# Shaping a nanobody against a bacterial helix-turn-helix protein

The target is a bacterial protein containing an HTH cro/C1-type domain. Its binding site combines a helical face with a strand near the C-terminus.

Target sequence: MSAKNPKCIEFGMTVRVIREGLGFSQEAFADRAQVHRTYIGGIERGERNPTLTMIHRLAGALGVPPGRLFEPDDGFGVEKVR

Starting nanobody: DVQLVESGGGLVQAGGSLRLSCAASGFTFSDYYMYWGRQAPGKGREWVSGIIPDGSLRAYASSVKGRFTISRDNAKNTLYLQMNNLKPEDTALYYCVKPKSKDYGGGFQDSKYYYWGQGTQVTVSS

Predicted complex (target, then binder):
Amino acid sequence: MSAKNPKCIEFGMTVRVIREGLGFSQEAFADRAQVHRTYIGGIERGERNPTLTMIHRLAGALGVPPGRLFEPDDGFGVEKVR
Amino acid sequence: DVQLVESGGGLVQAGGSLRLSCAASGFTFSDYYMYWGRQAPGKGREWVSGIIPDGSLRAYASSVKGRFTISRDNAKNTLYLQMNNLKPEDTALYYCVKPKSKDYGGGFQDSKYYYWGQGTQVTVSS
Repeated sequence: MSAKNPKCIEFGMTVRVIREGLGFSQEAFADRAQVHRTYIGGIERGERNPTLTMIHRLAGALGVPPGRLFEPDDGFGVEKVR
Repeated sequence: DVQLVESGGGLVQAGGSLRLSCAASGFTFSDYYMYWGRQAPGKGREWVSGIIPDGSLRAYASSVKGRFTISRDNAKNTLYLQMNNLKPEDTALYYCVKPKSKDYGGGFQDSKYYYWGQGTQVTVSS
């Protein structure tokens, strides 16, 4: 209801850019993660705060280790502008 | 009509810098994620960098991180890419890229989900 959590926004952008780079539509990604496409949309927009087990499912669906979703600088790095 | 007009490309020696610009029109620029893509000769289109609508978060492909900086000026409807320490492998046609929807999207190379500009050529000689 209030402003989105910055952690969820950062996570959402990371998921979005990895998915786009791998060539998945949101629908295809949702199928692999066994969730509805609107859940993926909400994740990518930073509107949802996924559980630990959901984070692991999302990473598995993208074919990356879960840690990749938390901005290691070995791939699609996300950075804040100050 | 959506229009994306890139400029700022050119011929530069390795180690040099260029700044690309994209003048955007035909949509509410500040509502959209914006991207730079590129296509090297004989290769597919490659995601290079992206930026969130308000400009507060930026993302980069590993091959350009630390050398390229994406930015946007929402008051001028303009997207930028500052490219430093250029390498011959950066030689490509560089495109300004806009998703067609704020709410859903596809793979980056899927043209049914994205508008691509005409591109601006960057050539890096060794």

Numbering runs sequentially along each chain rather than following an antibody scheme. All structures and binding effects here are model predictions, not experimental findings. Each variant is compared with the parent sequence, the best design up to that point.

## Contacts across the three loops

We begin with aspartate in place of Tyr33, tyrosine in place of Leu57 and tryptophan in place of Asp103. On the target, Tyr33 rests against Arg16, Leu57 touches Ile9, Glu10, Val78 and Lys80, and Asp103 makes a backbone hydrogen bond to Arg45. Basically, the trio pushes predicted binding sharply downward. No reliable pose emerges to show which substitution is responsible.

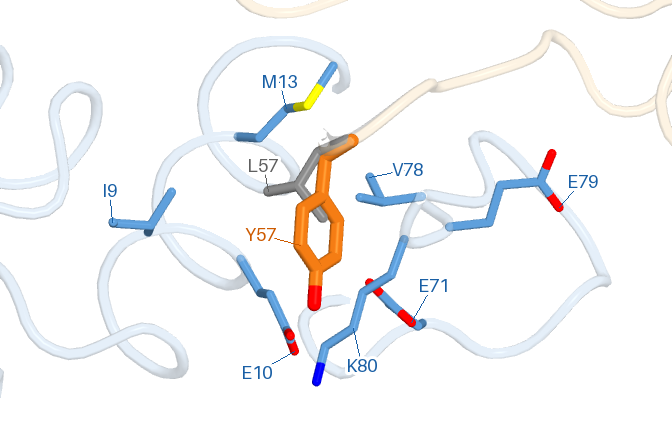
Tyrosine in place of Leu57, overlaid on the parent's pose near target Ile9, Glu10 and Lys80, with the old side chain gray, the new one orange and target residues blue. These views use one predicted model apiece and draw its polar contacts as dashes; only those that persist from model to model count as bonds in the text.

Next come leucine in place of Tyr33, serine in place of Gly105 and leucine in place of Gln109. Besides the Tyr33 contact, Gly105 bonds backbone to backbone with the target's Gln26, while Gln109 has no steady partner. Scoring this variant suggests poorer binding. Its placement is uncertain, leaving the cause open.

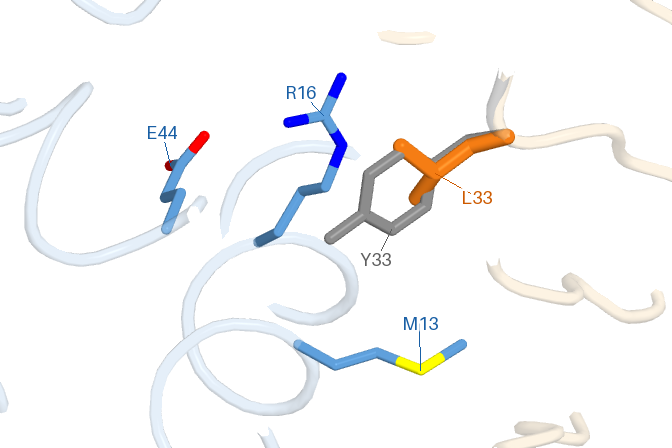
Leucine in place of Tyr33, overlaid on the parent's pose near target Met13, Arg16 and Glu44.

Another variant has phenylalanine in place of Ile52, alanine in place of Gly55 and methionine in place of Tyr114. The original residues respectively lean on the target's Met13, graze Val81 and hydrogen-bond to Glu20. For this variant, predicted affinity falls steeply, with no trustworthy pose. Methionine cannot replace tyrosine's hydroxyl, which may contribute.

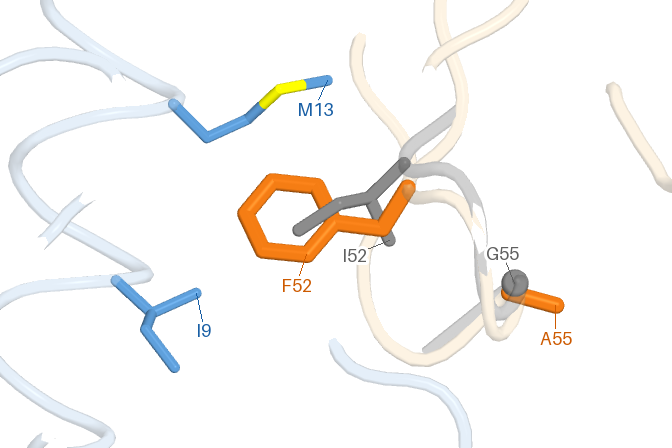
Phenylalanine in place of Ile52 and alanine in place of Gly55, near target Ile9 and Met13.

## Between the helix and the strand

Now tyrosine in place of Leu57 comes alone, at the position spanning the target's Ile9, Glu10, Val78 and Lys80. Relative to the parent sequence, it strengthens the modelled association and is carried forward. Tyr57 trades Val78 for Glu79 and keeps the other partners. Elsewhere, the nanobody's Asp103 gains a backbone hydrogen bond to Arg37, and its Lys65 stops pressing on Asp73. A broad ring with a polar tip probably suits this mixture of greasy and charged side chains. The earlier trio's trouble therefore seems to involve position 33 or 103.

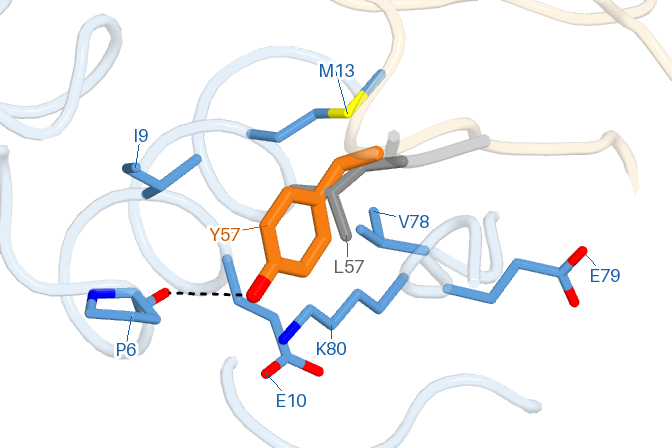
Tyrosine in place of Leu57, among target Ile9, Glu10, Val78, Glu79 and Lys80.

The following variant puts tryptophan in place of Tyr33, lysine in place of Ser56 and asparagine in place of Tyr104. In the parent, Tyr33 touches the target's Arg16 and hydrogen-bonds to the Glu44 backbone, Ser56 pairs with the Val81 backbone, and Tyr104 lies against Arg37. Basically, these push predicted binding upward, and all three are kept.

Trp33 gives up the Glu44 bond but covers both Met13 and Arg16, while Lys56 and Asn104 keep the old contacts. The nanobody's Asp103 gains a salt bridge with Arg45, and Tyr57 leaves Glu79. Tryptophan's larger ring plausibly helps, though its share is not isolated.

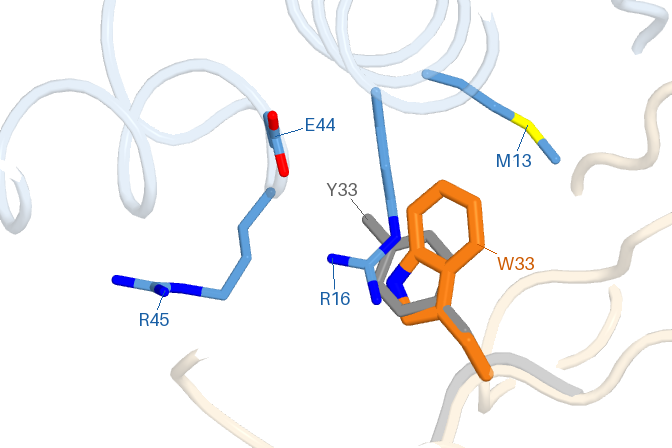
Tryptophan in place of Tyr33, beside target Met13, Arg16 and Glu44.

## The polar patch and the CDR2 edge

Here we have phenylalanine in place of Tyr35, alanine in place of Gly106 and valine in place of Tyr114. Both tyrosines hydrogen-bond to the target's Glu20, Tyr35 also bonds to Arg16, and Gly106 bonds through its backbone to Arg19. Scoring the set suggests much poorer binding. No dependable pose results, but removing two hydroxyls likely leaves Glu20 short of partners.

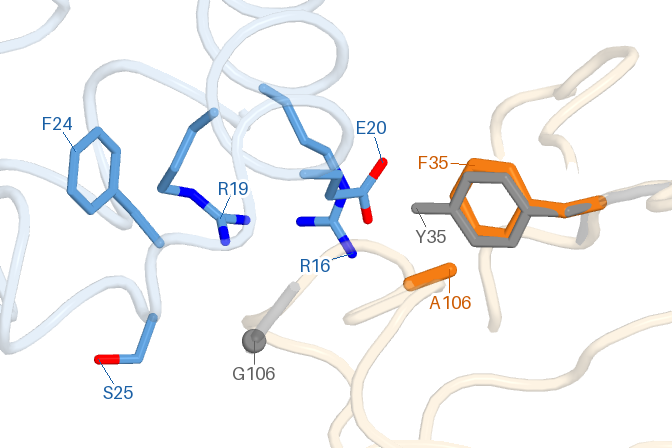
Alanine in place of Gly106 and phenylalanine in place of Tyr35, overlaid on the parent's pose near target Arg16, Arg19 and Glu20.

Within CDR2, a variant tries threonine in place of Ile52, serine in place of Lys56 and alanine in place of Tyr57. The outgoing residues contact, respectively, the target's Met13, the Val81 backbone, and Ile9, Glu10 and Lys80. For this variant, computed affinity drops heavily. The pose shifts, the new residues only brush Ile9 or Met13, and the nanobody's Arg58 loses its hold on Glu79. Serine already served at 56, so lost bulk at 52 and 57 is the likelier cause.

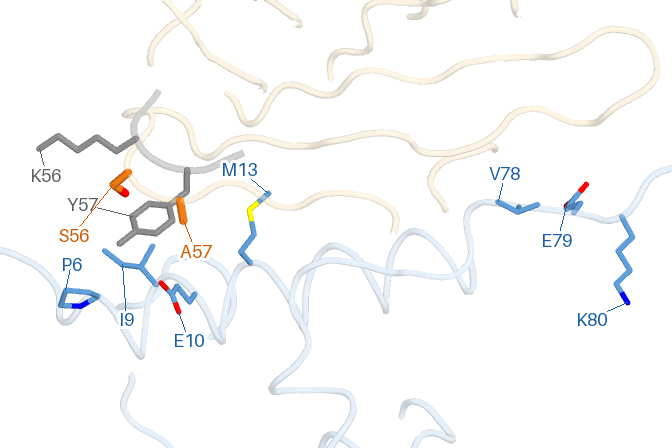
Alanine in place of Tyr57 and serine in place of Lys56, near target Ile9, Met13 and Lys80.

Then come lysine in place of Ile51, proline in place of Tyr57 and isoleucine in place of Phe108. Ile51 grazes the target's Met13, Tyr57 spans helix and strand, and Phe108 lies against Glu20 and bonds to its backbone. Relative to the parent, these greatly weaken the predicted association, and the pose is unresolved. Proline lacks both an aromatic ring and a backbone NH, so it may disrupt this edge.

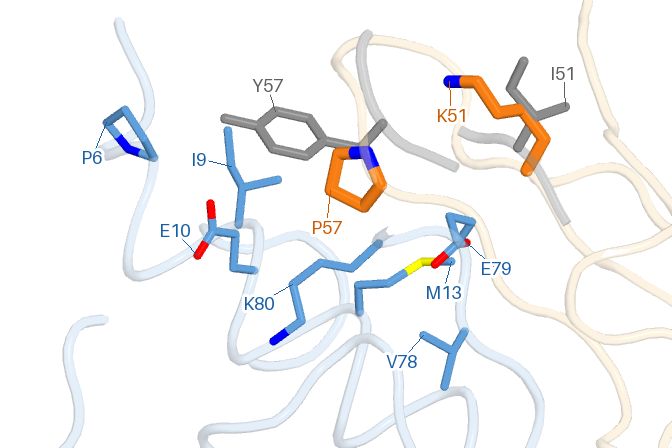
Proline in place of Tyr57 and lysine in place of Ile51, near target Ile9, Met13 and Val78.

Phenylalanine in place of Tyr35 returns, with lysine in place of Gly55 and proline in place of Tyr113. Tyr35 bonds to the target's Arg16 and Glu20, Gly55 skims Val81, and Tyr113 touches Ser25. Basically, predicted binding heads far downward, without a credible pose. The missing hydroxyl is again a suspect, as is backbone strain from the other two changes.

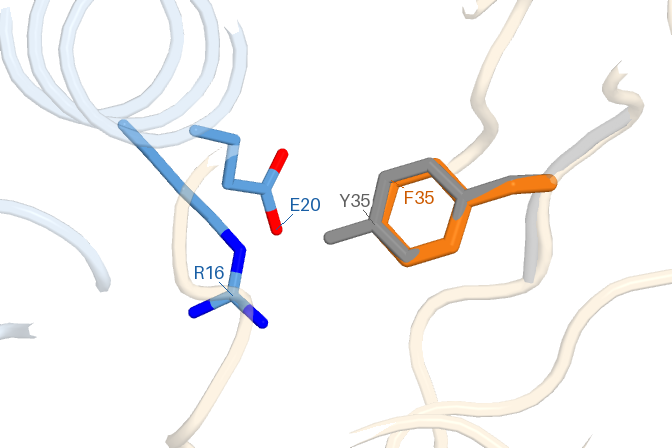
Phenylalanine in place of Tyr35, overlaid on the parent's pose beside target Arg16 and Glu20.

## Charged residues and the Met13 surface

This variant carries phenylalanine in place of Tyr57, tyrosine in place of Arg58 and serine in place of Asp103. Tyr57 touches the target's Ile9, Glu10 and Lys80, while Arg58 and Asp103 form salt bridges with Glu79 and Arg45. Scoring it suggests far poorer binding. Both charge pairs become impossible, but with no convincing pose, neither can be blamed specifically.

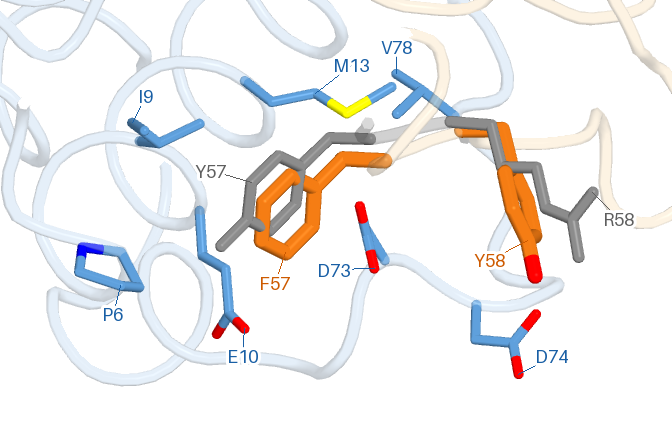
Phenylalanine in place of Tyr57 and tyrosine in place of Arg58, near target Ile9, Met13 and Val78.

A single substitution follows: tryptophan in place of Lys102, which has no steady contact with the target. For this variant, predicted affinity falls a long way, and no reliable pose is found. Contacts do not explain this; perhaps the bulky ring reshapes CDR3.

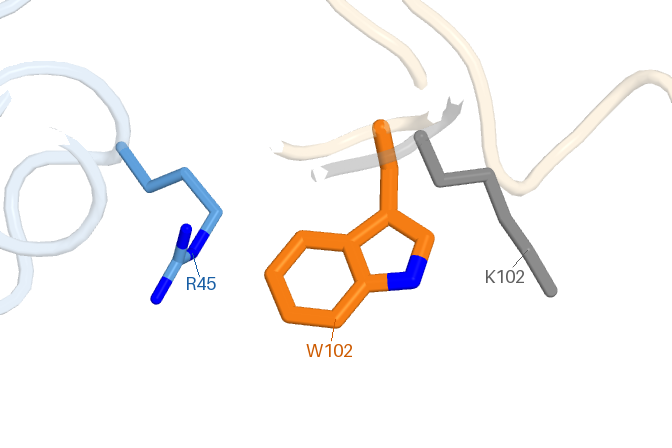
Tryptophan in place of Lys102, near target Arg45.

Next are methionine in place of Gly50, arginine in place of Ala59 and leucine in place of Tyr114. Gly50 just reaches the target's Met13, Ala59 sits against Met13 and Val78, and Tyr114 bonds to Glu20. Relative to the parent, the modelled association is much weaker, with no settled pose. Arginine may crowd a snug hydrophobic spot, and another Glu20 partner is gone.

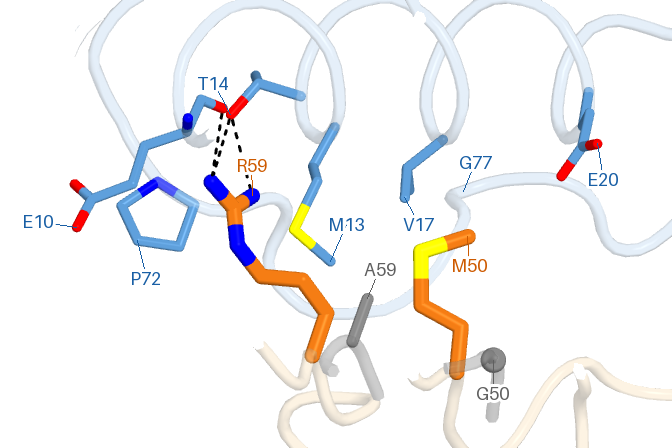
Arginine in place of Ala59 and methionine in place of Gly50, near target Met13, Val17 and Gly77.

Another combination puts leucine in place of Trp33, alanine in place of Tyr57 and serine in place of Gly105. Trp33 covers the target's Met13 and Arg16, Tyr57 meets Ile9, Glu10 and Lys80, and Gly105 pairs with Gln26. Basically, this pushes predicted binding steeply downward. The pose is uncertain, though losing two large rings probably strips away useful packing.

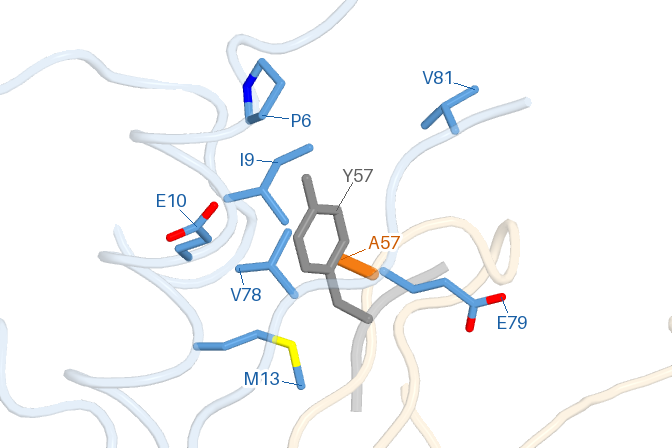
Alanine in place of Tyr57, near target Ile9, Glu10 and Met13.

We then take leucine in place of Gly50, serine in place of Lys56 and alanine in place of Arg58. Gly50 skims the target's Met13 and Lys56 pairs with Val81. Arg58 touches Val81 and holds Glu79 by packing, a salt bridge and a backbone bond. Scoring this variant suggests better binding, and it becomes the parent sequence.

Leu50 now packs against Met13, and Tyr57 adds Met13 and Glu79. Positions 56 and 58 keep their backbone bonds, although Arg58's salt bridge is gone. Filling the space beside Met13 plausibly outweighs that loss, but the three effects cannot be separated.

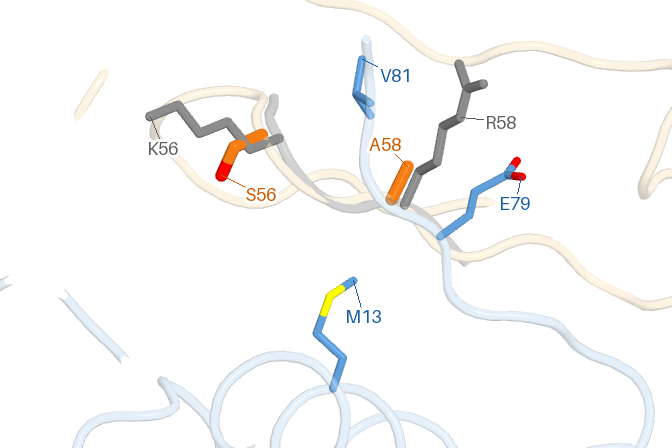
Alanine in place of Arg58 and serine in place of Lys56, near target Met13, Glu79 and Val81.

## Backbone bonds on both flanks

Now come methionine in place of Leu50, histidine in place of Ser56 and tyrosine in place of Gly105, whose partners on the target are Met13, Val81 and Gln26 respectively. For this variant, predicted affinity falls. Those contacts survive, Met50 adds Val17, and Tyr105 packs against Arg16 and Gln26. However, the Tyr35 bond to Arg16, the Tyr57 contact with Glu79 and the Asp103 bridge to Arg45 vanish. The added bulk may disturb more valuable interactions.

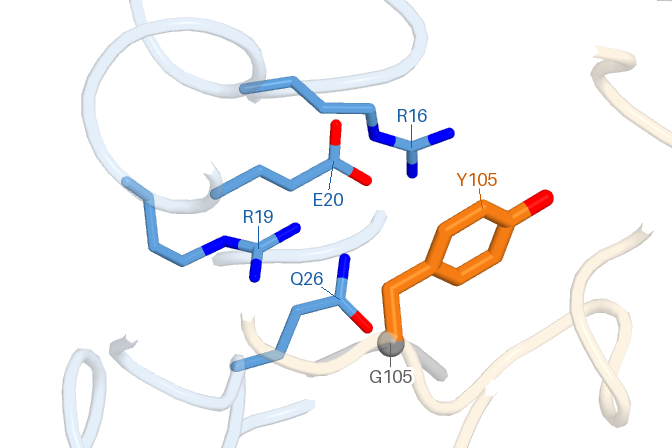
Tyrosine in place of Gly105, near target Arg16, Arg19 and Gln26.

A further variant has phenylalanine in place of Tyr35, aspartate in place of Ser56 and serine in place of Tyr114. The tyrosines bond to the target's Glu20, Tyr35 also to Arg16, and Ser56 pairs with Val81. Relative to the parent, the computed association weakens greatly.

Asp56 gains salt bridges with the target's Lys4 and Arg82, and the nanobody's Asp54 also engages both. But Phe35 only brushes its partners, Ser114 has none, and CDR3 loses hydrogen bonds to Arg19, Gln26 and Glu27. New charge pairs at the rim apparently cannot replace the central network.

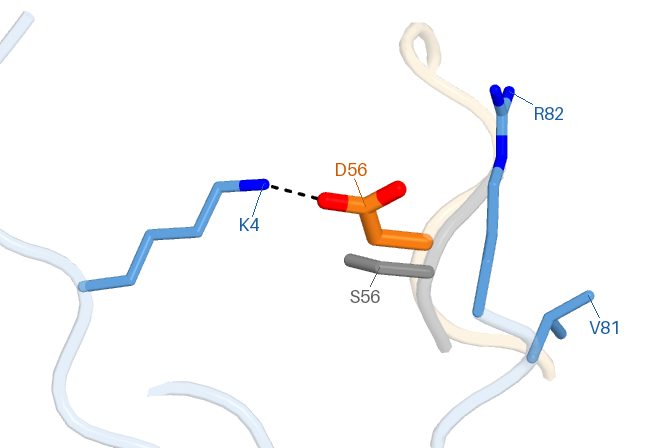
Aspartate in place of Ser56, beside target Lys4, Val81 and Arg82.

## What the target asks of a binder

The best design carries Trp33, Leu50, Tyr57, Ala58 and Asn104, with position 56 back at serine. It is predicted to bind far better than the start, with moderate confidence in the interface.

Final nanobody: DVQLVESGGGLVQAGGSLRLSCAASGFTFSDYWMYWGRQAPGKGREWVSLIIPDGSYAAYASSVKGRFTISRDNAKNTLYLQMNNLKPEDTALYYCVKPKSKDNGGGFQDSKYYYWGQGTQVTVSS

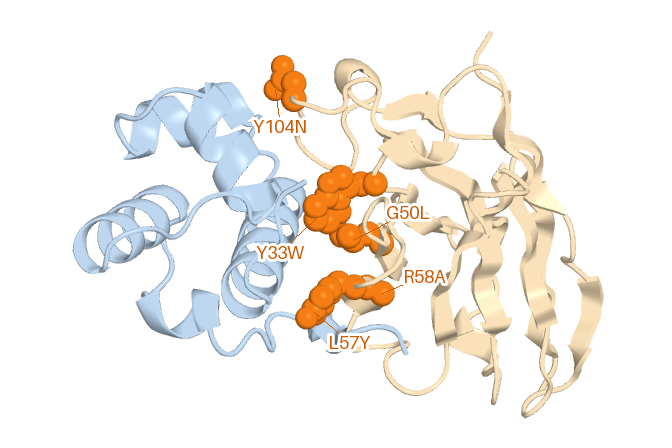
The final complex, with the target pale blue, the nanobody pale orange and side chains that differ from the start as orange spheres.

The predictions favor hydrophobic cover for the target's Met13 from the nanobody's Trp33, Leu50, Ile52 and Tyr57. That tyrosine, the only gain isolated on its own, also links helix to strand. Along the strand, positions 56, 58 and 60 bond through their backbones, and small side chains suffice at 56 and 58.

They also favor hydroxyl-bearing Tyr35 and Tyr114 at the target's Glu20, acidic Asp103 near Arg45, and glycines at 105 and 106, though these positions only ever change alongside others. Avoid removing those hydroxyls, shrinking Tyr57, crowding position 59 or putting tryptophan at 102, and be wary of extra contacts that come at the expense of the central hydrogen bonds.